# Mutating a minibinder against an Rpn family nuclease

The target is the Rpn family recombination-promoting nuclease/putative transposase from Faecalibacillus intestinalis, possibly a single domain of it.

Target sequence: MEPLNKLTADGACRIVFSNDVSFASFYNAAIFEGKQIIHPDRLVRYENDISFIINDSKRAEDKKRRRDIVVKSDINGIYCILGIEHQSSIDETMVIRCGIYEMLEYLKQAENKEYKRLVPQIIVVLYTGPKKWNGPVKLSDYFEIPEELKKYLNDWKIILVDVKEMDTSKIKDEQTRYFIEAIQAMYKGSYEDLKRLKRMKKENFLYAA

Starting binder: MSEEEELTEEEEEAIEARLEELKSEFFSLFIRIYEVDKRIRRAGPNASPEDQAEFDELMRELGETLAEIKRLRQ

Backbone model:
């Protein structure tokens, strides 16, 4: 067994959510209010090949990988593509990047003569960073728009799930629930810590719980 | 006491670096626990005492890591 003494949040999330039970349990809690819509035994991995379309060397490096966990979910006989995009920090361009990736995937499908209809897709942005997310969550967050034009704007939105705010009682799988709860415990009082930095100096890290 | 209870920039950097180390340790410990737990669950009644002991030790280490993170944030 190789030691894992430098694992990042991104690496941990990728390992956990590559498990079908964990993926389904997370999605059901985050998107479907705990209803069991996504079933682990119906998940099919979908190849993530956006690198040939985006040609973004930063994404090829590892800072942030287009996650790749894409599943078929039989909802009323309709297959859907579902994905998780992990973020450990606030990315001001996230709305735009998700929009590009989703539209390029639809374009790839539309150009494939074997598709009769597009397969709908949903991407959830899983944010595990310490700060409250204060970046854009919809396209209209990037600009002011004249009132006369508002009704014509396709106001692209992301689905943002801040791990710190998840209701873990909705997560059915024990290992997945524990993962989220442990991350929440790690960040417990993070905003309170900003107020307490002065006191922490006085304690000199000698305090043992 | 000279009072500005404001942390210096250098002291803030040291705390942040330590928290990043502990966060990395936390994720590493959690994944090790996750893998050991899978072995235990897969083995069922035949789970080895060695795997149980490893799980228990890793859980203790995770608890210590969380306690230190909490202490640094108080």
């Amino acid at each position: 067994m190789e030691p894992l003494n430098k694992l990042t949040a991104d690496g941990a999330c990728r390992i956990v959510f590559s498990n079908d039970v964990s993926f389904a349990s997370f999605y059901n809690a985050a998107i479907f209010e705990g209803k069991q819509i996504i079933h682990p035994d119906r998940l099919v991995r979908y190849e993530n090949d956006i690198s040939f379309i985006i040609n973004d060397s930063k994404r090829a490096e590892d800072k942030k990988r287009r996650r790749d966990i894409v599943v078929k979910s039989d909802i009323n006989g309709i297959y859907c593509i579902l994905g998780i995009e992990h973020q450990s920090s606030i990315d001001e361009t996230m709305v735009i990047r998700c929009g590009i990736y989703e539209m390029l995937e639809y374009l790839k499908q539309a150009e494939n003569k074997e598709y009769k209809r597009l397969v709908p897709q949903i991407i959830v942005v899983l944010y595990t960073g310490p700060k409250k997310w204060n970046g854009p969550v919809k396209l209209s967050d990037y600009f002011e728009i004249p009132e006369e034009l508002k009704k014509y704007l396709n106001d692209w939105k992301i689905i943002l799930v801040d791990v710190k705010e998840m209701d873990t009682s909705k997560i059915k799988d024990e290992q997945t629930r524990y993962f989220i709860e442990a991350i929440q415990a790690m960040y417990k009082g993070s905003y309170e810590d900003l107020k307490r930095l002065k006191r922490m100096k006085k304690e000199n890290f000698l305090y043992a719980a | 006491m000279s009072e500005e209870e404001e942390l210096t920039e250098e002291e803030e950097e040291a705390i942040e670096a330590r928290l990043e180390e502990l966060k990395s340790e936390f994720f590493s410990l959690f994944i090790r626990i996750y893998e050991v737990d899978k072995r235990i669950r897969r083995a069922g009644p035949n789970a080895s005492p060695e795997d149980q002991a490893e799980f228990d030790e890793l859980m203790r280490e995770l608890g210590e890591t969380l306690a230190e993170i909490k202490r640094l944030r108080q």

Every structure here is computed, and every binding outcome is inferred from those structures rather than measured.

## E54L

E54L has a neutral predicted effect relative to the starting design, which serves as the reference. Glu54, on the binder's second helix, only grazes the target's Met1, and leucine finds no lasting partner. The binder's placement shifts, but swapping a charge for a hydrophobic group seems to matter little this far out. The reference stays.

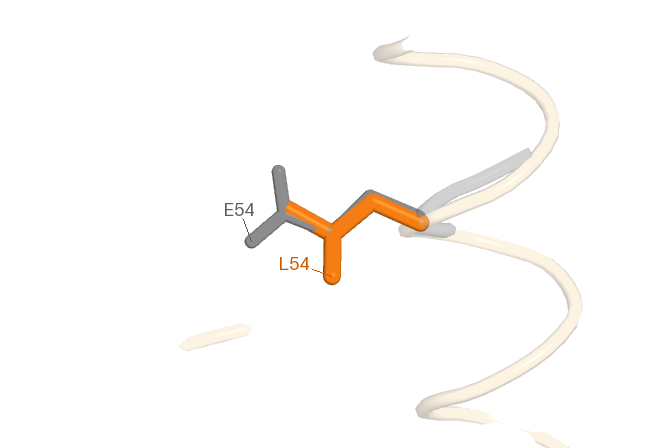
E54L with the old binder laid onto the new pose, the old side chain gray and the new one orange; target residues, blue in these close-ups, are too distant to be drawn. These views use one predicted model apiece and draw its polar contacts as dashes; only those that persist from model to model count as bonds in the text.

## L7N

The L7N mutant is about as likely to bind as the reference, by the model. Position 7 lies in a binder loop, where neither leucine nor the polar asparagine holds a contact with the target. The binder resettles, bringing its Asp37 into a salt bridge with the target's Lys201 and its Leu66 against Leu194. These additions bring no clear benefit, and the mutation is dropped.

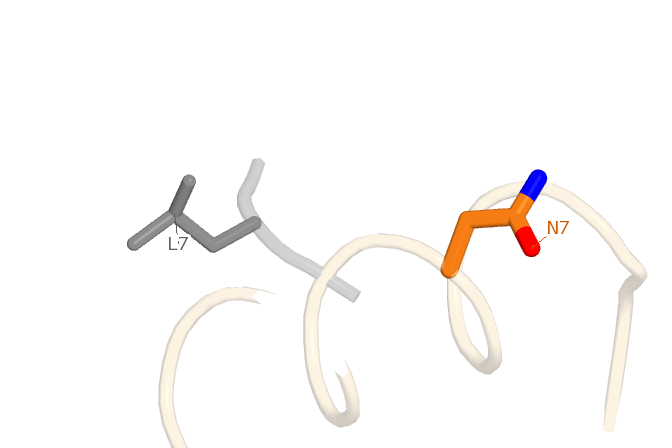
L7N with the old binder laid onto the new pose and no target residue near enough to show.

## R71H

R71H is expected neither to help nor to hurt. Arg71, on the second helix, has no stable contact with the target, and neither does the shorter, mostly uncharged histidine. Although the binder moves, there is no interaction at this position to lose, and the reference is unchanged.

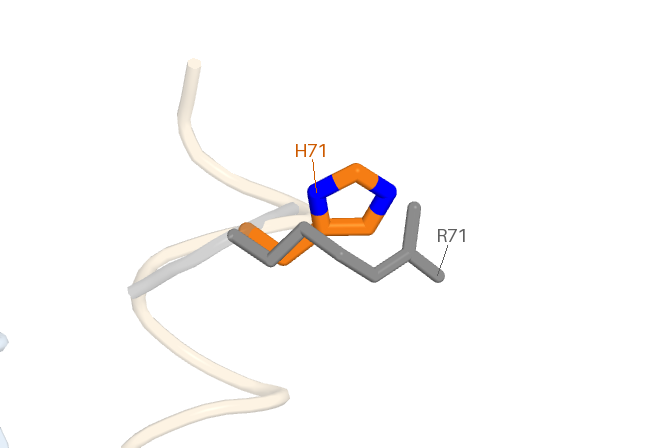
R71H with the old binder laid onto the new pose and no target residue in range.

## F27W

The predicted effect of F27W is negative. Phe27, on the first helix, nestles among the target's Leu7, Thr8, Ala9, Ala12, Phe179, Ile183 and Met186, a largely hydrophobic site. Tryptophan keeps most of these neighbors but loses Met186, and the binder is displaced.

New contacts from the binder's Asp37 to the target's Lys201, and from Met59 to Leu194, do not compensate. The site probably fits a phenyl ring more comfortably than the larger indole, and Phe27 stays.

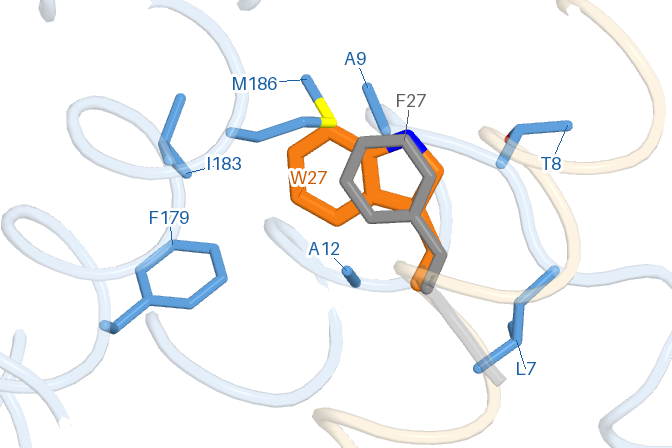
F27W with the old binder laid onto the new pose, among target residues including Leu7, Ala12, Phe179, Ile183 and Met186.

## S28T

S28T is expected to help. Ser28, on the first helix, hydrogen-bonds to the backbone of the target's Leu7 and rests against Leu4 and Asn5 in the same loop. Threonine preserves the hydrogen bond but gives up that packing, so the contacts alone do not explain the gain. Its extra methyl group may hold the hydroxyl in a useful orientation. This mutant becomes the reference.

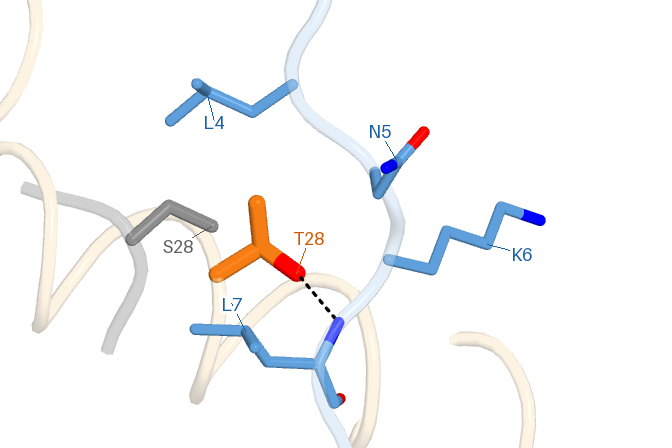
S28T beside the target's Leu4, Asn5, Lys6 and Leu7.

## K38L

With K38L, the binder is less likely to bind, by the model. Lys38, on the first helix, just brushes the target's Gln175, while leucine makes no persistent contact. The binder's nearby Arg41 also loses its salt bridge to the target's Glu174. A flexible, positive side chain may suit this polar patch better than a hydrophobic one, even with little direct contact. Lys38 is retained.

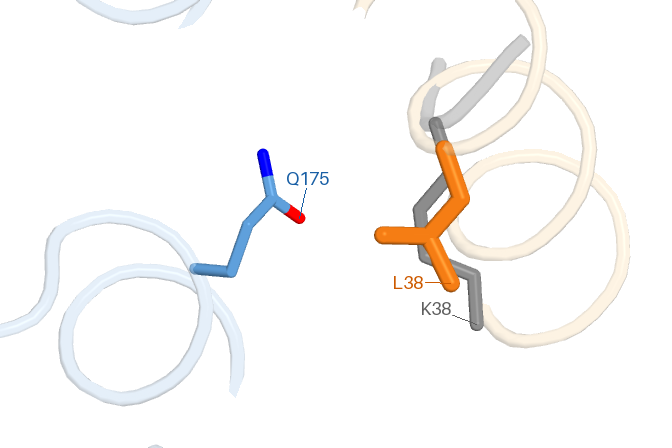
K38L near the target's Gln175.

## D37M

D37M is expected to hurt. In the reference, Asp37 on the first helix accepts hydrogen bonds from the target's Gln175 and Asn204. Methionine makes neither bond and only skims those residues and Tyr178.

The binder's Met59 picks up the target's Lys198, but the Arg41 salt bridge to Glu174 disappears. The likely cost is trading well-matched polar interactions for loose hydrophobic contact, and the mutation is discarded.

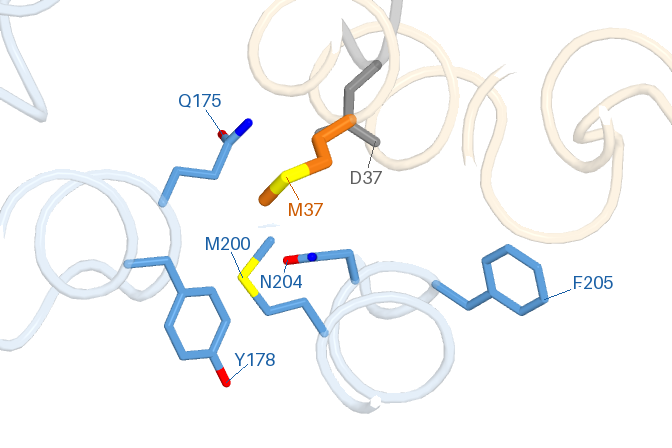
D37M with the target's Gln175, Tyr178, Met200, Asn204 and Phe205.

## F26L

F26L has a strongly negative predicted effect. Phe26, on the first helix, lies across the target's Ala182, Ile183 and Met186, whereas the smaller leucine reaches only Met186.

The binder slides. Its Phe30 leaves the target's Tyr178 for Ile183 and Met186, and its Ile33 takes over at Tyr178. Meanwhile, the binder's Lys23 loses Met186 and Phe27 loses Phe179. This rearrangement suggests that the broad ring at position 26 keeps the whole helix seated, which hydrophobicity alone cannot do. Phe26 stays.

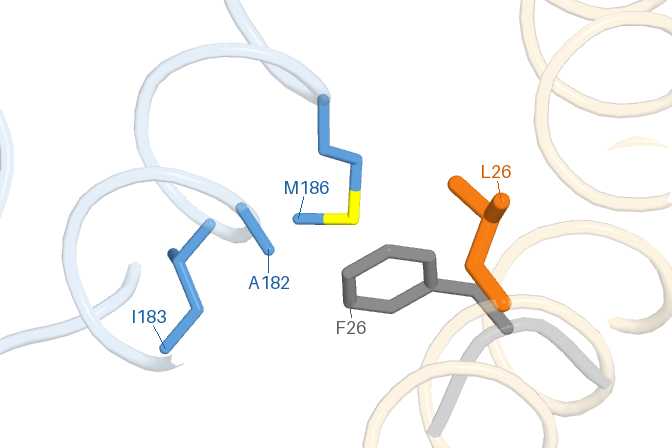
F26L against the target's Ala182, Ile183 and Met186.

## E54D

The model makes the E54D mutant no more or less likely to bind than the reference. Aspartate keeps the charge on a shorter side chain, and neither acid engages the target consistently. A contact appears between the binder's Met59 and the target's Lys198, without clear benefit. Position 54 again looks peripheral, and the change is not kept.

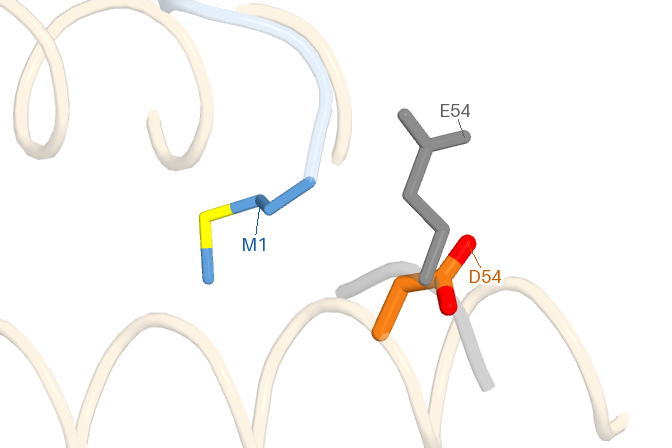
E54D with the target's Met1.

## L66Y

L66Y is expected to hurt badly. Leu66, on the second helix, sits against the target's Met186, as do Phe26 and Phe27 from the first. Tyrosine instead meets Ala185 and Leu194, and the binder changes position.

The binder's Phe26 loses the target's Ile183, Phe27 loses Phe179, and Lys70 loses Gly189. The long, rigid ring is probably too bulky for this spot, disturbing the packing of both helices. The reference keeps leucine.

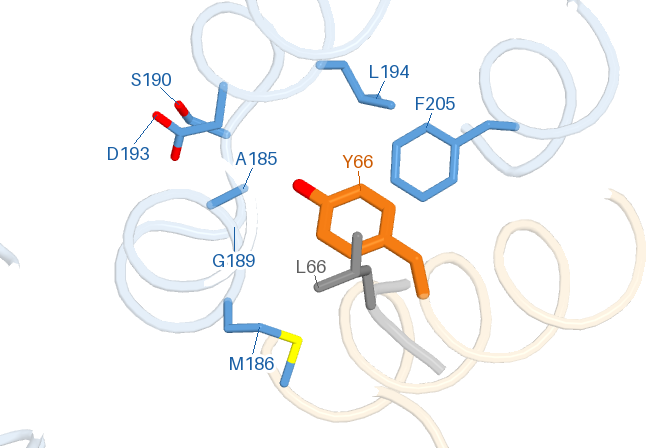
L66Y among target residues including Ala185, Met186, Gly189 and Leu194.

## F27I

F27I makes the design far less likely to bind, by the model. Phe27 normally bridges the target's Leu7-to-Ala12 stretch and the helix carrying Phe179, Ile183 and Met186. With isoleucine, no reliable bound arrangement emerges, so new contacts cannot be assigned.

A shorter, branched side chain presumably cannot fill the site. Together with F27W, this points to a need for phenylalanine's particular size and shape, and the mutant is set aside.

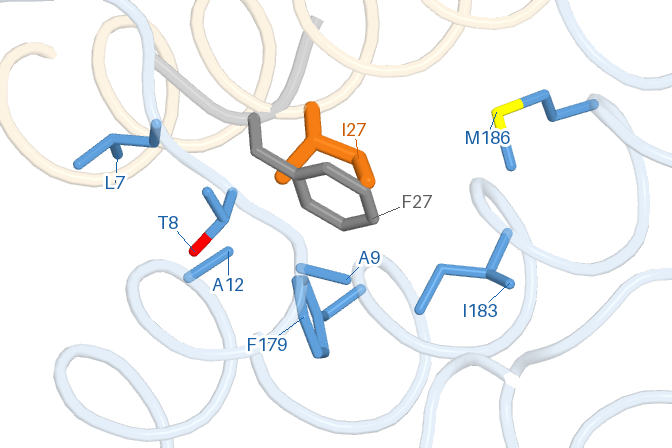
F27I with target residues including Leu7, Ala12, Phe179, Ile183 and Met186.

## E54L on the S28T background

Added to the reference carrying Thr28, E54L again has no clear predicted effect. Neither glutamate nor leucine maintains contact with the target. The target appears indifferent to the side chains tried here, and Glu54 remains.

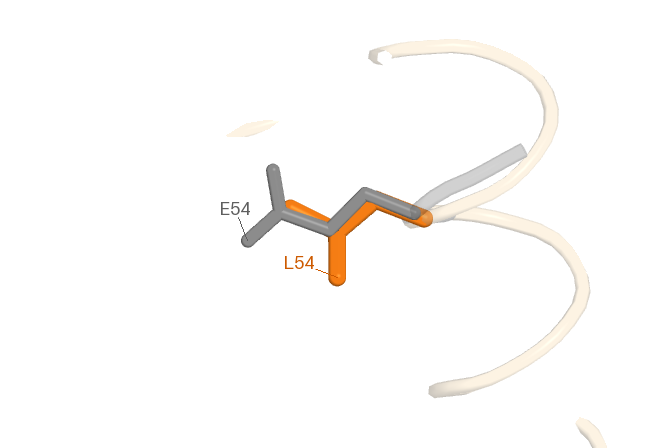
E54L with the old binder laid onto the new pose and no target residue close enough to appear.

## I31F

The predicted effect of I31F is sharply negative. Ile31, on the first helix, fits against the target's Leu7, Ala12 and Ile15. Phenylalanine keeps these and also reaches Val16 and Phe179.

However, the binder shifts: its Phe26 loses the target's Ile183, Phe27 loses Thr8, and Asp37 loses its hydrogen bond to Gln175. The ring seems to wedge into a space that was already well filled, gaining contacts at its neighbors' expense. Ile31 is kept.

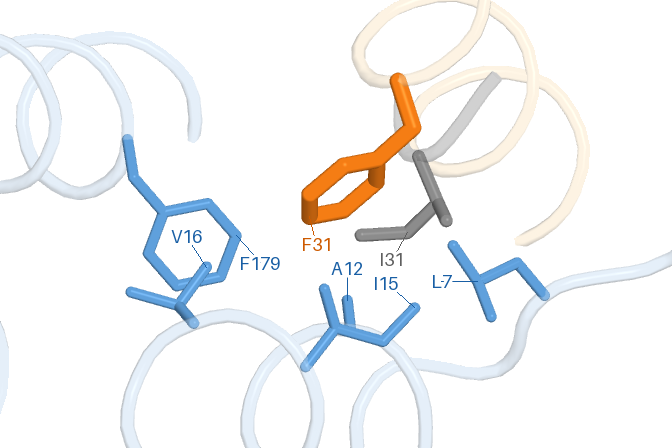
I31F among the target's Leu7, Ala12, Ile15, Val16 and Phe179.

## D37F

The D37F mutant is much less likely to bind, by the model. Phenylalanine leans on the target's Gln175 and Met200, and the binder's Lys38 now also lies against Gln175. Aspartate's hydrogen bonds to Gln175 and Asn204 are gone, though.

Both hydrophobic replacements at position 37 fare poorly, suggesting that these amides need a polar partner. The rigid ring may be even harder to accommodate than flexible methionine. Asp37 stays.

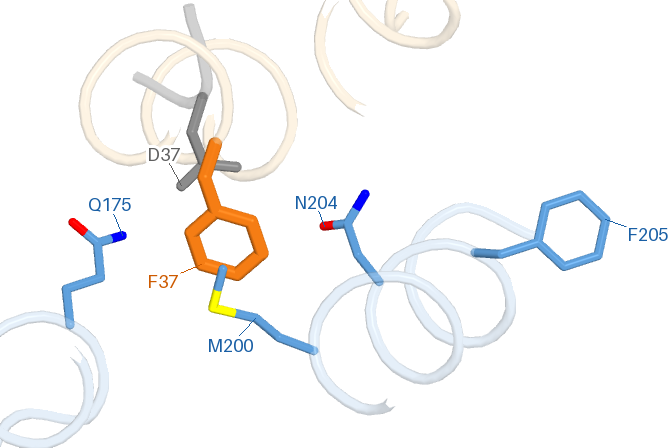
D37F beside the target's Gln175, Met200, Asn204 and Phe205.

## M59F

M59F has a positive predicted effect. Met59, on the second helix, has no dependable target contact in the reference. Phenylalanine settles against the target's Leu197, Lys198 and Lys201. Lysine is charged only at its tip, so its hydrocarbon stem can offer a ring a good packing surface.

Elsewhere, the binder's Phe30 gains the target's Met200 and Arg41 gains Tyr207, while Lys70 loses Gly189. The ring probably helps by covering surface that was poorly used. This mutant, S28T/M59F, becomes the reference.

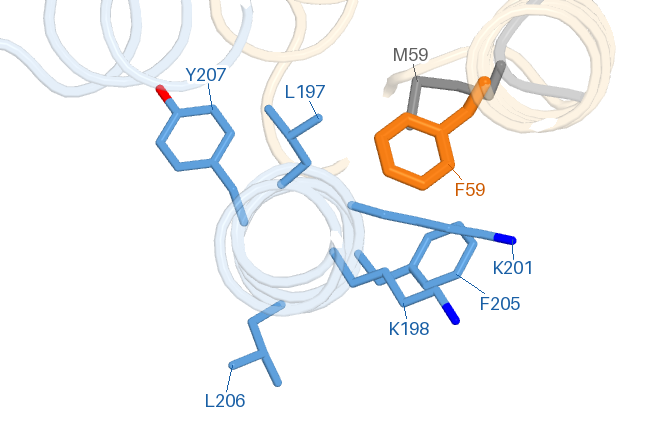
M59F with target residues including Leu197, Lys198, Lys201 and Phe205.

## R73F

R73F is expected to hurt. Arg73, at the end of the second helix, hydrogen-bonds to the backbone of the target's Met186 and Tyr187 and lies along Tyr187. Phenylalanine cannot donate those bonds and finds no stable contact of its own.

The binder moves, with its Phe26 losing the target's Ile183, Phe30 losing Met200, and Asp37 losing its bond to Asn204. Arginine's reach and hydrogen-bond donors likely tether this end of the helix, and it is retained.

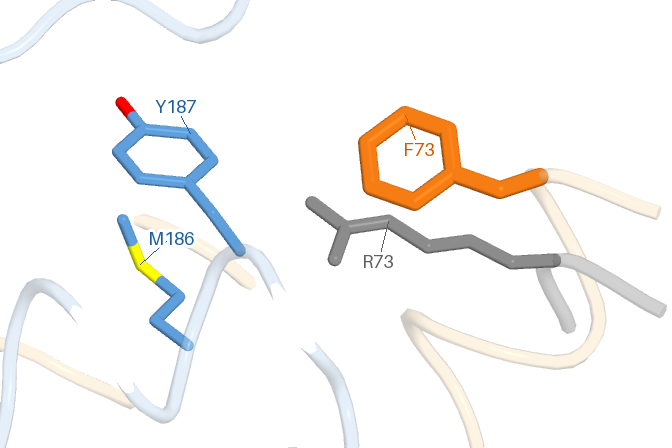
R73F next to the target's Met186 and Tyr187.

## A67M

A67M leaves the binder more likely to bind, by the model. Ala67, on the second helix, makes no lasting target contact, but the longer methionine reaches the target's Tyr191. A flexible, sulfur-containing side chain is a good partner for an aromatic ring.

The binder's Phe26 gains the target's Leu194, and Asp37 gains Phe205 and a salt bridge to Lys201. In exchange, Phe26 loses Ile183, Phe30 loses Met200, and Tyr34 loses a backbone hydrogen bond with Gln175. The benefit may come from both the new Tyr191 contact and this wider adjustment. The reference is now S28T/M59F/A67M.

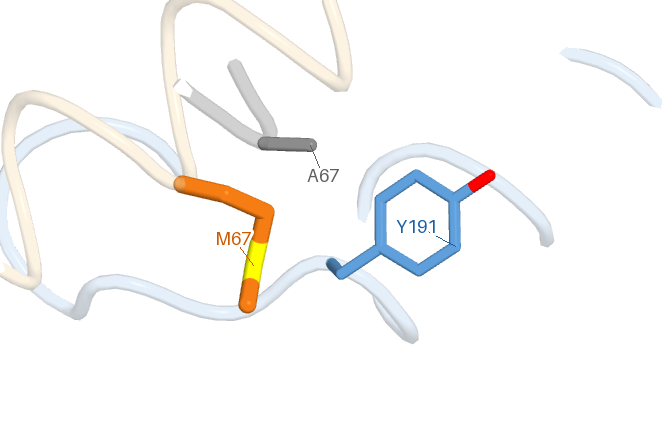
A67M beside the target's Tyr191.

## G63I

The predicted effect of G63I is neutral. Gly63, on the second helix, barely reaches the target's Tyr191 and Leu194, while isoleucine packs against Leu194. It is unclear why this hydrophobic contact brings no gain, although the binder's Phe26 already engages that leucine. The mutation is not carried forward.

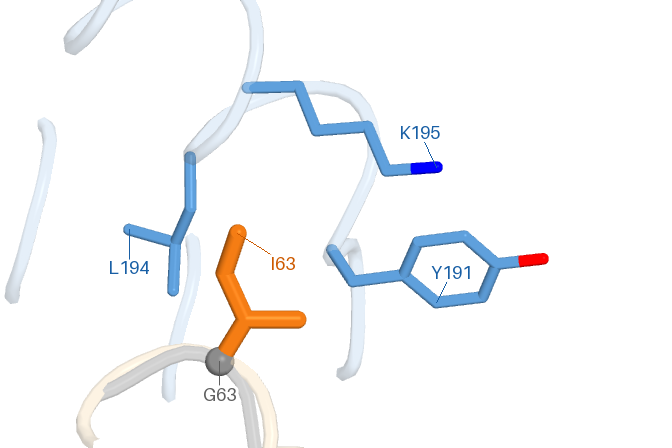
G63I with the target's Tyr191, Leu194 and Lys195.

## The resulting design

The best design overall is S28T/M59F/A67M. By the model, it is far more likely to bind than the starting design, and its interface is predicted with confidence.

Final binder: MSEEEELTEEEEEAIEARLEELKSEFFTLFIRIYEVDKRIRRAGPNASPEDQAEFDELFRELGETLMEIKRLRQ

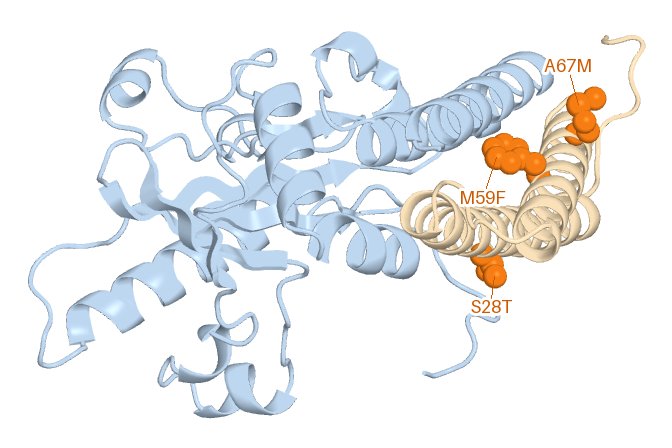
The final complex, with the target pale blue, the binder pale orange and the side chains that differ from the start shown as orange spheres.

## What this target wants from a binder

The predictions favor a closely fitted hydrophobic core. The binder's Phe26 covers the target's Ala182 and Met186, and Phe27 fills the site bounded by Ala12, Phe179 and Ile183. Beside them, medium-sized aliphatic residues are preferred: Ile31 against the target's Leu7, Ala12 and Ile15, and Leu66 against Met186. The binder's Phe30 also contributes packing, though it was never varied.

Around that core, the model favors polar partners: Thr28 for the backbone of the target's Leu7, and Asp37 for Gln175 and Lys201. Lys38 and Arg73 are preferred to the hydrophobic replacements tried, although neither is among the final design's steady contacts. The room for added bulk is on the second helix, with Phe59 against the target's Leu197, Lys198 and Lys201, and Met67 against Tyr191.

The predictions argue against shrinking the rings at binder positions 26 and 27, crowding 27, 31 or 66 with larger aromatics, and making 37 hydrophobic. The changes tried at 7, 54, 63 and 71 offer little. Larger side chains are favored where they reach unused target surface and leave the core seated.